# Nanobody mutations against a Bacteroidota DUF4178 domain-containing protein

The target was a DUF4178 domain-containing protein from Bacteroidota: MIKENILVSHNQIIIRSIPFDLEKQTWTEKDIEDGVIWNKDYIVLDPLVDDSFGCWFFINKTDKVEISPDSIRAAVFPFEVLNYDDFSINTVAESIKLYRDLKVDEISEKEKGKYYPLNKIETINFEPGSYSLLYEVCLGKPEQDISEEEVYYRFTFVRDDNPIFKVLKEDEYGWNFETNLNLETKKLENVNSQ

The starting binder was this nanobody, numbered sequentially along its chain: QLQLVESGGGLVQAGGSLRLSCTASGFTFQMGWFRQGPGKEREFVASINYRGNSIYYADSVKGRFTISRDNAKNTLYLQMNSLKSEDTAVYYCAATNIGGDYLIEEPEGYTYWGKGTRVTVSS

In silico complex, binder last:
Amino acid sequence: MIKENILVSHNQIIIRSIPFDLEKQTWTEKDIEDGVIWNKDYIVLDPLVDDSFGCWFFINKTDKVEISPDSIRAAVFPFEVLNYDDFSINTVAESIKLYRDLKVDEISEKEKGKYYPLNKIETINFEPGSYSLLYEVCLGKPEQDISEEEVYYRFTFVRDDNPIFKVLKEDEYGWNFETNLNLETKKLENVNSQ
Amino acid sequence: QLQLVESGGGLVQAGGSLRLSCTASGFTFQMGWFRQGPGKEREFVASINYRGNSIYYADSVKGRFTISRDNAKNTLYLQMNSLKSEDTAVYYCAATNIGGDYLIEEPEGYTYWGKGTRVTVSS
Repeated sequence: MIKENILVSHNQIIIRSIPFDLEKQTWTEKDIEDGVIWNKDYIVLDPLVDDSFGCWFFINKTDKVEISPDSIRAAVFPFEVLNYDDFSINTVAESIKLYRDLKVDEISEKEKGKYYPLNKIETINFEPGSYSLLYEVCLGKPEQDISEEEVYYRFTFVRDDNPIFKVLKEDEYGWNFETNLNLETKKLENVNSQ
Repeated sequence: QLQLVESGGGLVQAGGSLRLSCTASGFTFQMGWFRQGPGKEREFVASINYRGNSIYYADSVKGRFTISRDNAKNTLYLQMNSLKSEDTAVYYCAATNIGGDYLIEEPEGYTYWGKGTRVTVSS
């Protein structure tokens, strides 16, 4: 399990197994309503928060999809692991690189500040192939020393030869009433592309 | 092709106010205002995301200018108060559907541009 504190902007969280690509981060009106831009190797999520804040990301690889007790919103996305060197979970400002082998991004300091998030390097052993990605928005205490509940995020990868979109828990807190995670239209697109 | 059309420019006395509008022909995610004064390079003024919850201002206009948008009308606004002679410029509406705050203060971060509206602040 990887546990990292990362700055989440209210704009997006990215899960990708291909190189950083601003064109794959282009929102449509439908994507705004869905709260996600989905490609099987490049997922852009609306974190559904109004402010930028530091929070915990928990990243796991497990044998089954199971939501945590703190989960307030949860969905499963088909995801393909294609390239270990480009596999990351990142925000606007920061990146958690998920490598089978440790490598350092060679991007210049100027370009890192303008085009690419600053890297944090973590290692989980992933086999190439198809996964069910469980995305959870959680409310609870991600550390024992925290006196108040916090929003934090969990990303769980489960090897799955036939992954499908599935909503496991909808957000009932109304963090942003105008931004809901809606995957019903993505089910039709996923079936047609698979 | 997405089109952006600015309006509301004109002549105004120093200390006065003016409201600019920009109507988009379709969906826009990130929008912004830029301006180009006489003999100057185009500079960032303000930006706003689709939800209106990520707003940035150039230091020179902070506290005097307010950016807003009405998504039902596909319209971006710039309320300009306490105008100074240095605010004299052609004001450009800009938009991109690329998410994140990448290059939001740089013209290169925006895909679509209006033709501009002229604001003249007299002393």

All structures and outcomes described here were computed, not measured.

## F to Y at position 29 and S to D at position 54

The first mutant combined F to Y at position 29 with S to D at position 54, and its predicted affinity was higher than that of the starting nanobody. Y29 lay against target W27 and I32 as the phenylalanine had. S54 had only grazed target H10 and N11, whereas D54 packed against H10 and hydrogen-bonded to it, a natural pairing of carboxylate and histidine. Binder Y56 also gained a hydrogen bond to H10, and binder Y102 a contact with target Y115. Neither mutation was tested alone, so the credit could not be divided. Both were carried forward as the baseline.

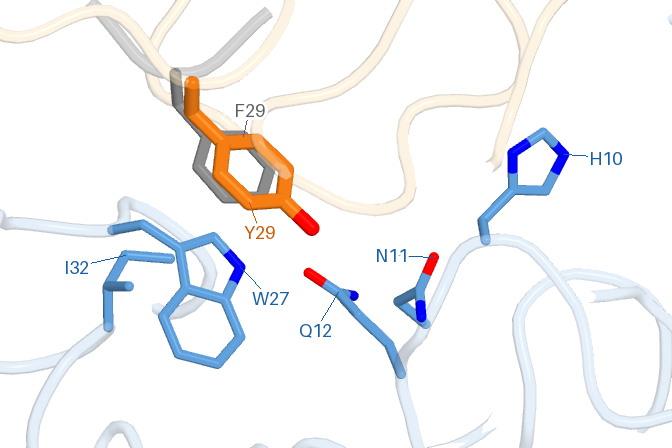
F to Y at position 29, with the old side chain in gray, the new one in orange, and target H10, N11, Q12, W27 and I32 in blue. These views use one predicted model apiece and draw its polar contacts as dashes; the text follows the consensus of the predictions, so the two can differ.

## N to T at position 53 and I to S at position 98

Pairing N to T at position 53 with I to S at position 98 was strongly disfavored by the calculation. In the baseline, N53 hydrogen-bonded to the backbone of target V49, and I98 rested against target L22. The mutant could not be placed reliably on the target. Threonine may have lacked the amide's reach, or serine may have been too small and polar to partner a leucine.

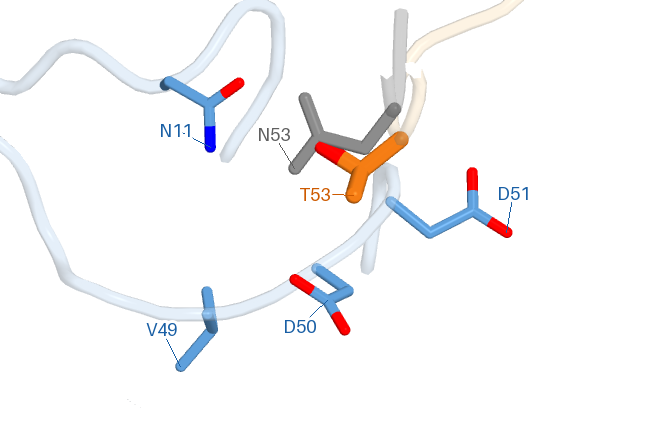
N to T at position 53, shown with target N11, V49, D50 and D51.

## Y to R at position 29

With Y to R at position 29, the design ranked far worse than the baseline. The tyrosine had covered target W27 and I32, and no trustworthy complex emerged with arginine. A flexible, charged side chain was probably a poor substitute for a ring on this hydrophobic patch.

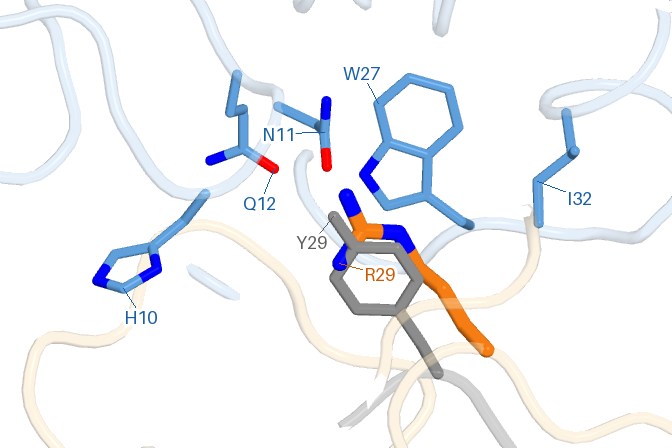
Y to R at position 29, with target W27, I32 and the H10 to Q12 loop.

## F to V at position 27 and Y to V at position 29

Together, F to V at position 27 and Y to V at position 29 were predicted to weaken binding greatly. Binder F27 had spanned target W27, T28, E29 and I32, sharing the tryptophan and isoleucine with binder Y29. The mutant's binding mode was uncertain. Valine is hydrophobic but short, so size or shape probably mattered at one or both positions.

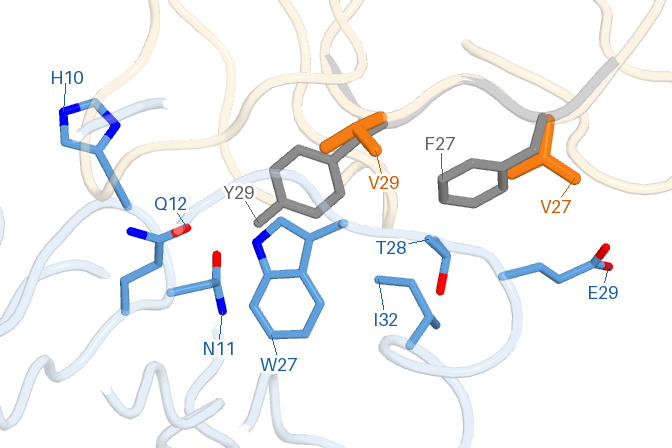
F to V at position 27 and Y to V at position 29, superimposed on the baseline pose, with target residues including W27, T28, E29 and I32.

## F to N at position 27

Predicted affinity was much lower after F to N at position 27. Although Y29 remained, removing the ring that lay across target W27, T28, E29 and I32 was enough to leave the nanobody without a dependable placement. A small polar amide presumably could not cover the same surface.

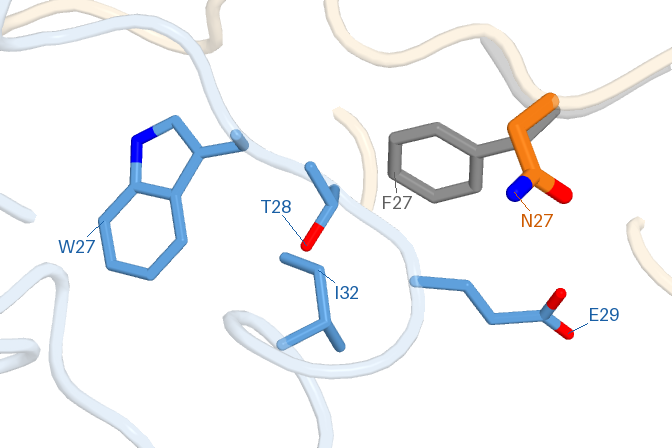
F to N at position 27, overlaid on the baseline pose beside target W27, T28, E29 and I32.

## D to Y at position 54 and I to F at position 98

The mutant carrying D to Y at position 54 and I to F at position 98 ranked far worse. D54 had packed against and hydrogen-bonded to target H10, while I98 had met target L22. Either new ring might have crowded its site, but the model was too uncertain to show what they touched.

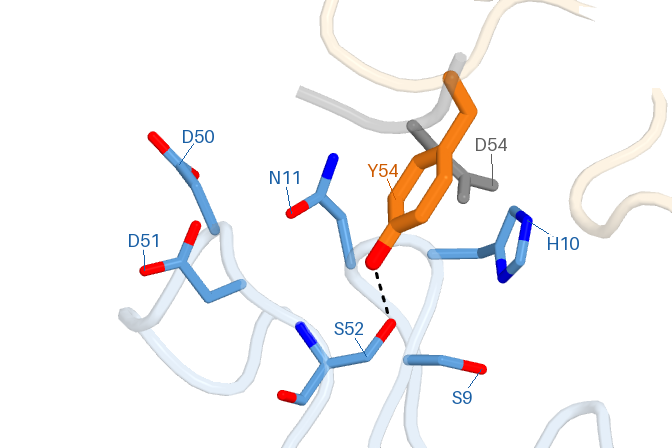
D to Y at position 54, with target S9 to N11 and D50 to S52.

## I to L at position 104

I to L at position 104 was favored by the calculation and joined the baseline. Both isomers made only glancing contact with target H10, and binder Y102 lost its packing against target Y115. The contacts did not explain the gain.

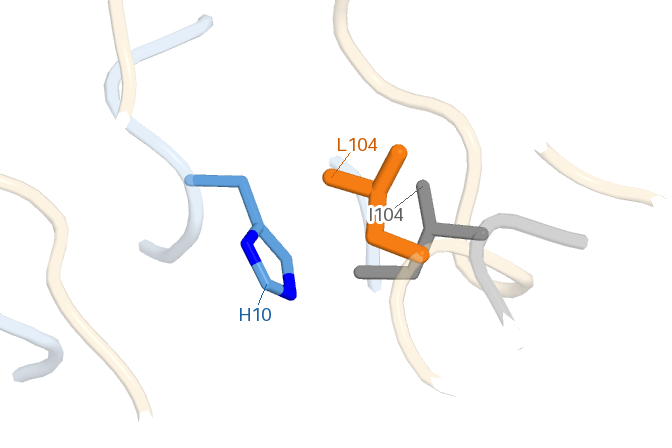
I to L at position 104, shown with target H10.

## F to E at position 27

The calculation heavily disfavored F to E at position 27. No convincing complex was obtained without the phenyl ring's packing on target W27, T28, E29 and I32. Target E29 might have repelled the glutamate, but neutral asparagine had also fared badly, so loss of the large nonpolar side chain was the simpler explanation.

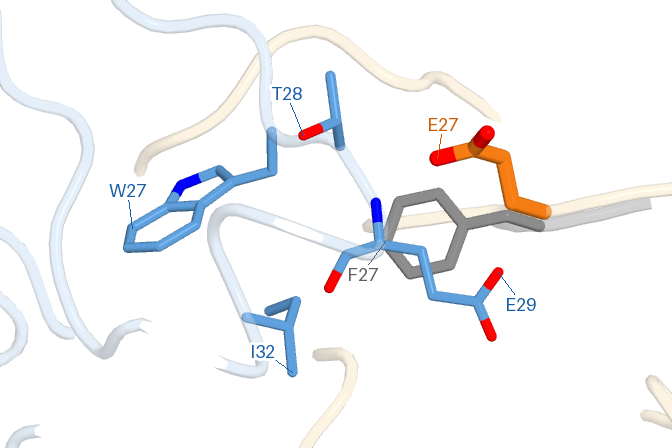
F to E at position 27, placed on the baseline pose with target W27, T28, E29 and I32.

## Y to K at position 29

Changing Y to K at position 29 lowered predicted affinity. Lysine still lay against target W27 and I32, presumably through its methylene groups, which offer less surface than a ring. Binder N53 gained a hydrogen bond to target D50, while binder D54 lost its packing on target H10. The baseline kept its tyrosine.

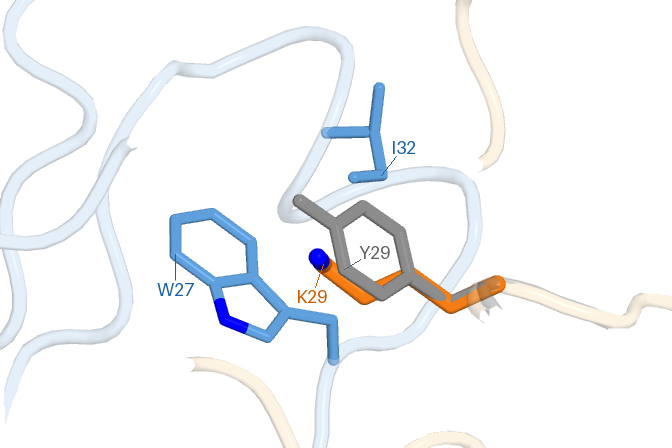
Y to K at position 29 beside target W27 and I32, with the old binder superimposed on the new pose.

## N to G at position 53 and G to F at position 99

A large drop in predicted affinity followed N to G at position 53 combined with G to F at position 99. N53 had hydrogen-bonded to the backbone of target V49, and the backbone of G99 had bonded to target Q12 and Q25. The mutant gave no reliable structure. Phenylalanine may have obstructed that close backbone approach, though losing the N53 amide could also have contributed.

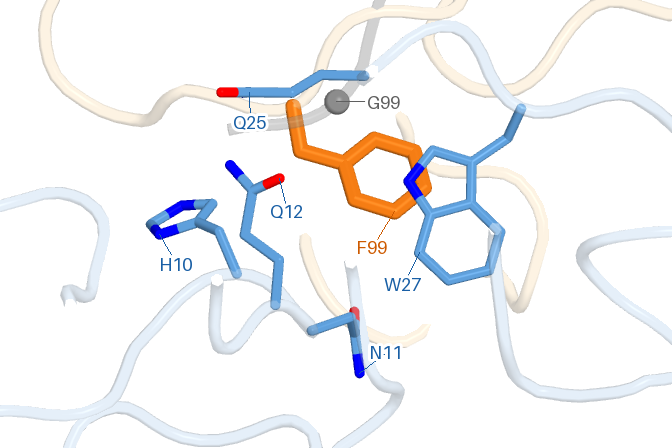
G to F at position 99, with target H10, N11, Q12, Q25 and W27.

## N to L at position 97

N to L at position 97 ranked worse than the baseline and was not retained. Leucine preserved the main-chain hydrogen bond with target W27 and even added packing against target T26, so the contacts offered no clear reason for the decline.

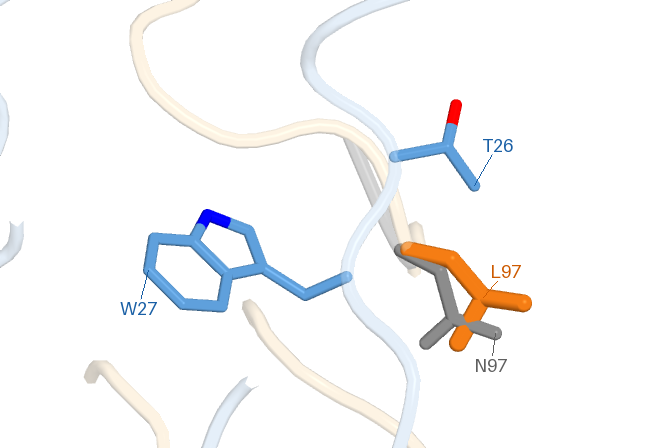
N to L at position 97, alongside target T26 and W27.

## D to G at position 101

D to G at position 101 was predicted to strengthen binding, and this mutant became the baseline. The aspartate had merely brushed target L22, and the glycine only brushed target H10, so direct contacts explained little. Removing a charge near a hydrophobic residue, or giving the binder's loop more freedom, may have helped.

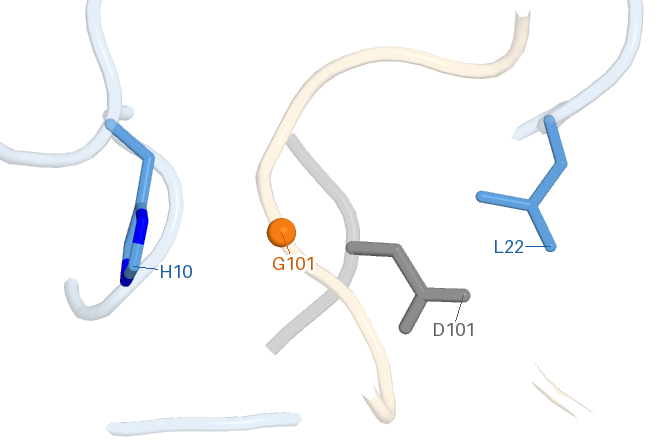
D to G at position 101, shown with target H10 and L22.

## G to R at position 99

Mutating G to R at position 99 sharply lowered predicted affinity. G99 had formed a hydrogen bond with target Q25, main chain to main chain, and the arginine mutant could not be positioned with confidence. As with phenylalanine earlier, there was probably no room for a large side chain, or the loop needed a conformation that glycine adopts more easily.

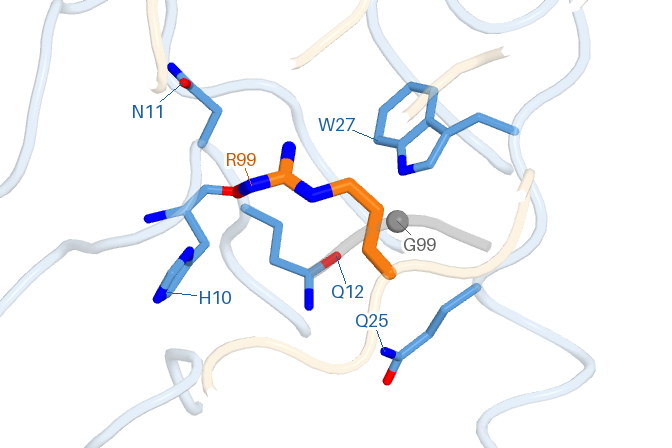
G to R at position 99, with target Q25, W27 and the H10 to Q12 loop.

## Y to F at position 56

Y to F at position 56 left the ranking essentially unchanged, and the baseline stood. Both rings packed against target H10, suggesting that the hydroxyl added little in this background.

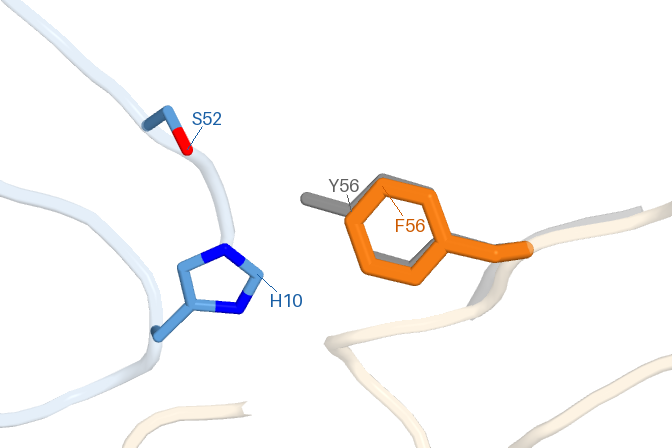
Y to F at position 56, alongside target H10 and S52.

## Y to K at position 29 in the G101 background

Repeated on the baseline that now included G101, Y to K at position 29 ranked far worse. This time lysine touched target W27 but no longer I32. Binder F27, D54 and Y102 also lost their packing on target W27, H10 and Q25, respectively. These scattered losses suggested that the ring at position 29 helped to seat the wider interface.

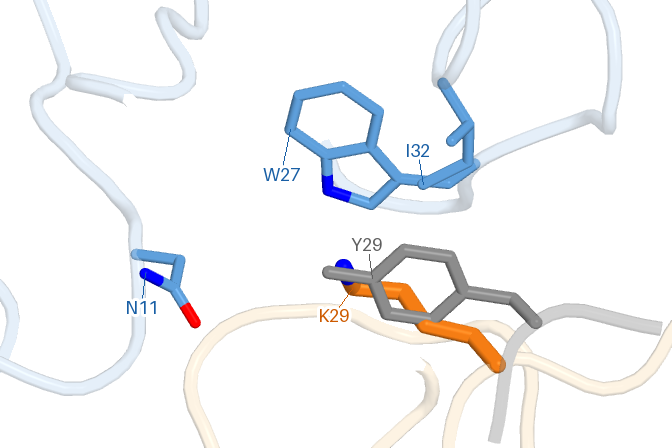
Y to K at position 29, shown with target N11, W27 and I32.

## I to V at position 98

Predicted affinity stayed about the same with I to V at position 98, which was not carried forward. Valine reached target L22 as isoleucine had, and binder N53 gained a hydrogen bond to the backbone of target D50. A slightly smaller branched hydrocarbon apparently sufficed.

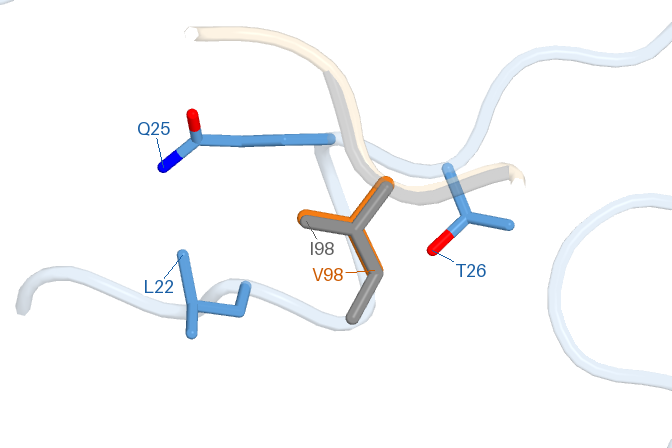
I to V at position 98, with target L22, Q25 and T26.

## The resulting nanobody

The best design overall carried F to Y at position 29, S to D at position 54, D to G at position 101 and I to L at position 104. It ranked far better than the start, and its interface was modelled with confidence.

Its sequence was: QLQLVESGGGLVQAGGSLRLSCTASGFTYQMGWFRQGPGKEREFVASINYRGNDIYYADSVKGRFTISRDNAKNTLYLQMNSLKSEDTAVYYCAATNIGGGYLLEEPEGYTYWGKGTRVTVSS

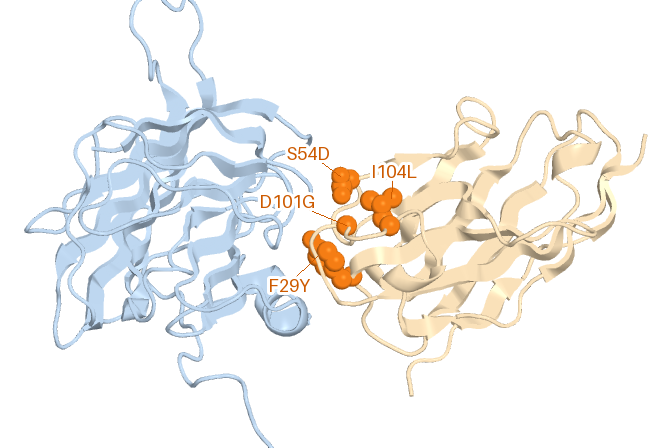
The whole final complex, with the target in pale blue, the binder in pale orange and the side chains that differ from the start as orange spheres.

## What the predictions favored

The predictions favored aromatic rings at binder positions 27 and 29, covering target W27 and I32. In the binder's long loop, they favored N97 and G99, whose backbones paired with target W27 and Q25, and isoleucine or valine at 98 against target L22. Glycine at 101 and leucine at 104 were preferred despite making little contact.

Around target H10, the best design used a hydrogen-bonding aspartate at 54 and a ring at 56, where tyrosine and phenylalanine ranked alike. Binder N53 bonded to the backbone of target V49, although its contribution was never isolated. Binder R51 formed a salt bridge with target D46, and binder Y102 lay against target F20, L22, Q25 and V92, but neither was varied.

The changes to avoid, by these calculations, were polar or charged replacements for the rings at 27 and 29, bulky residues at 99, and leucine at 97.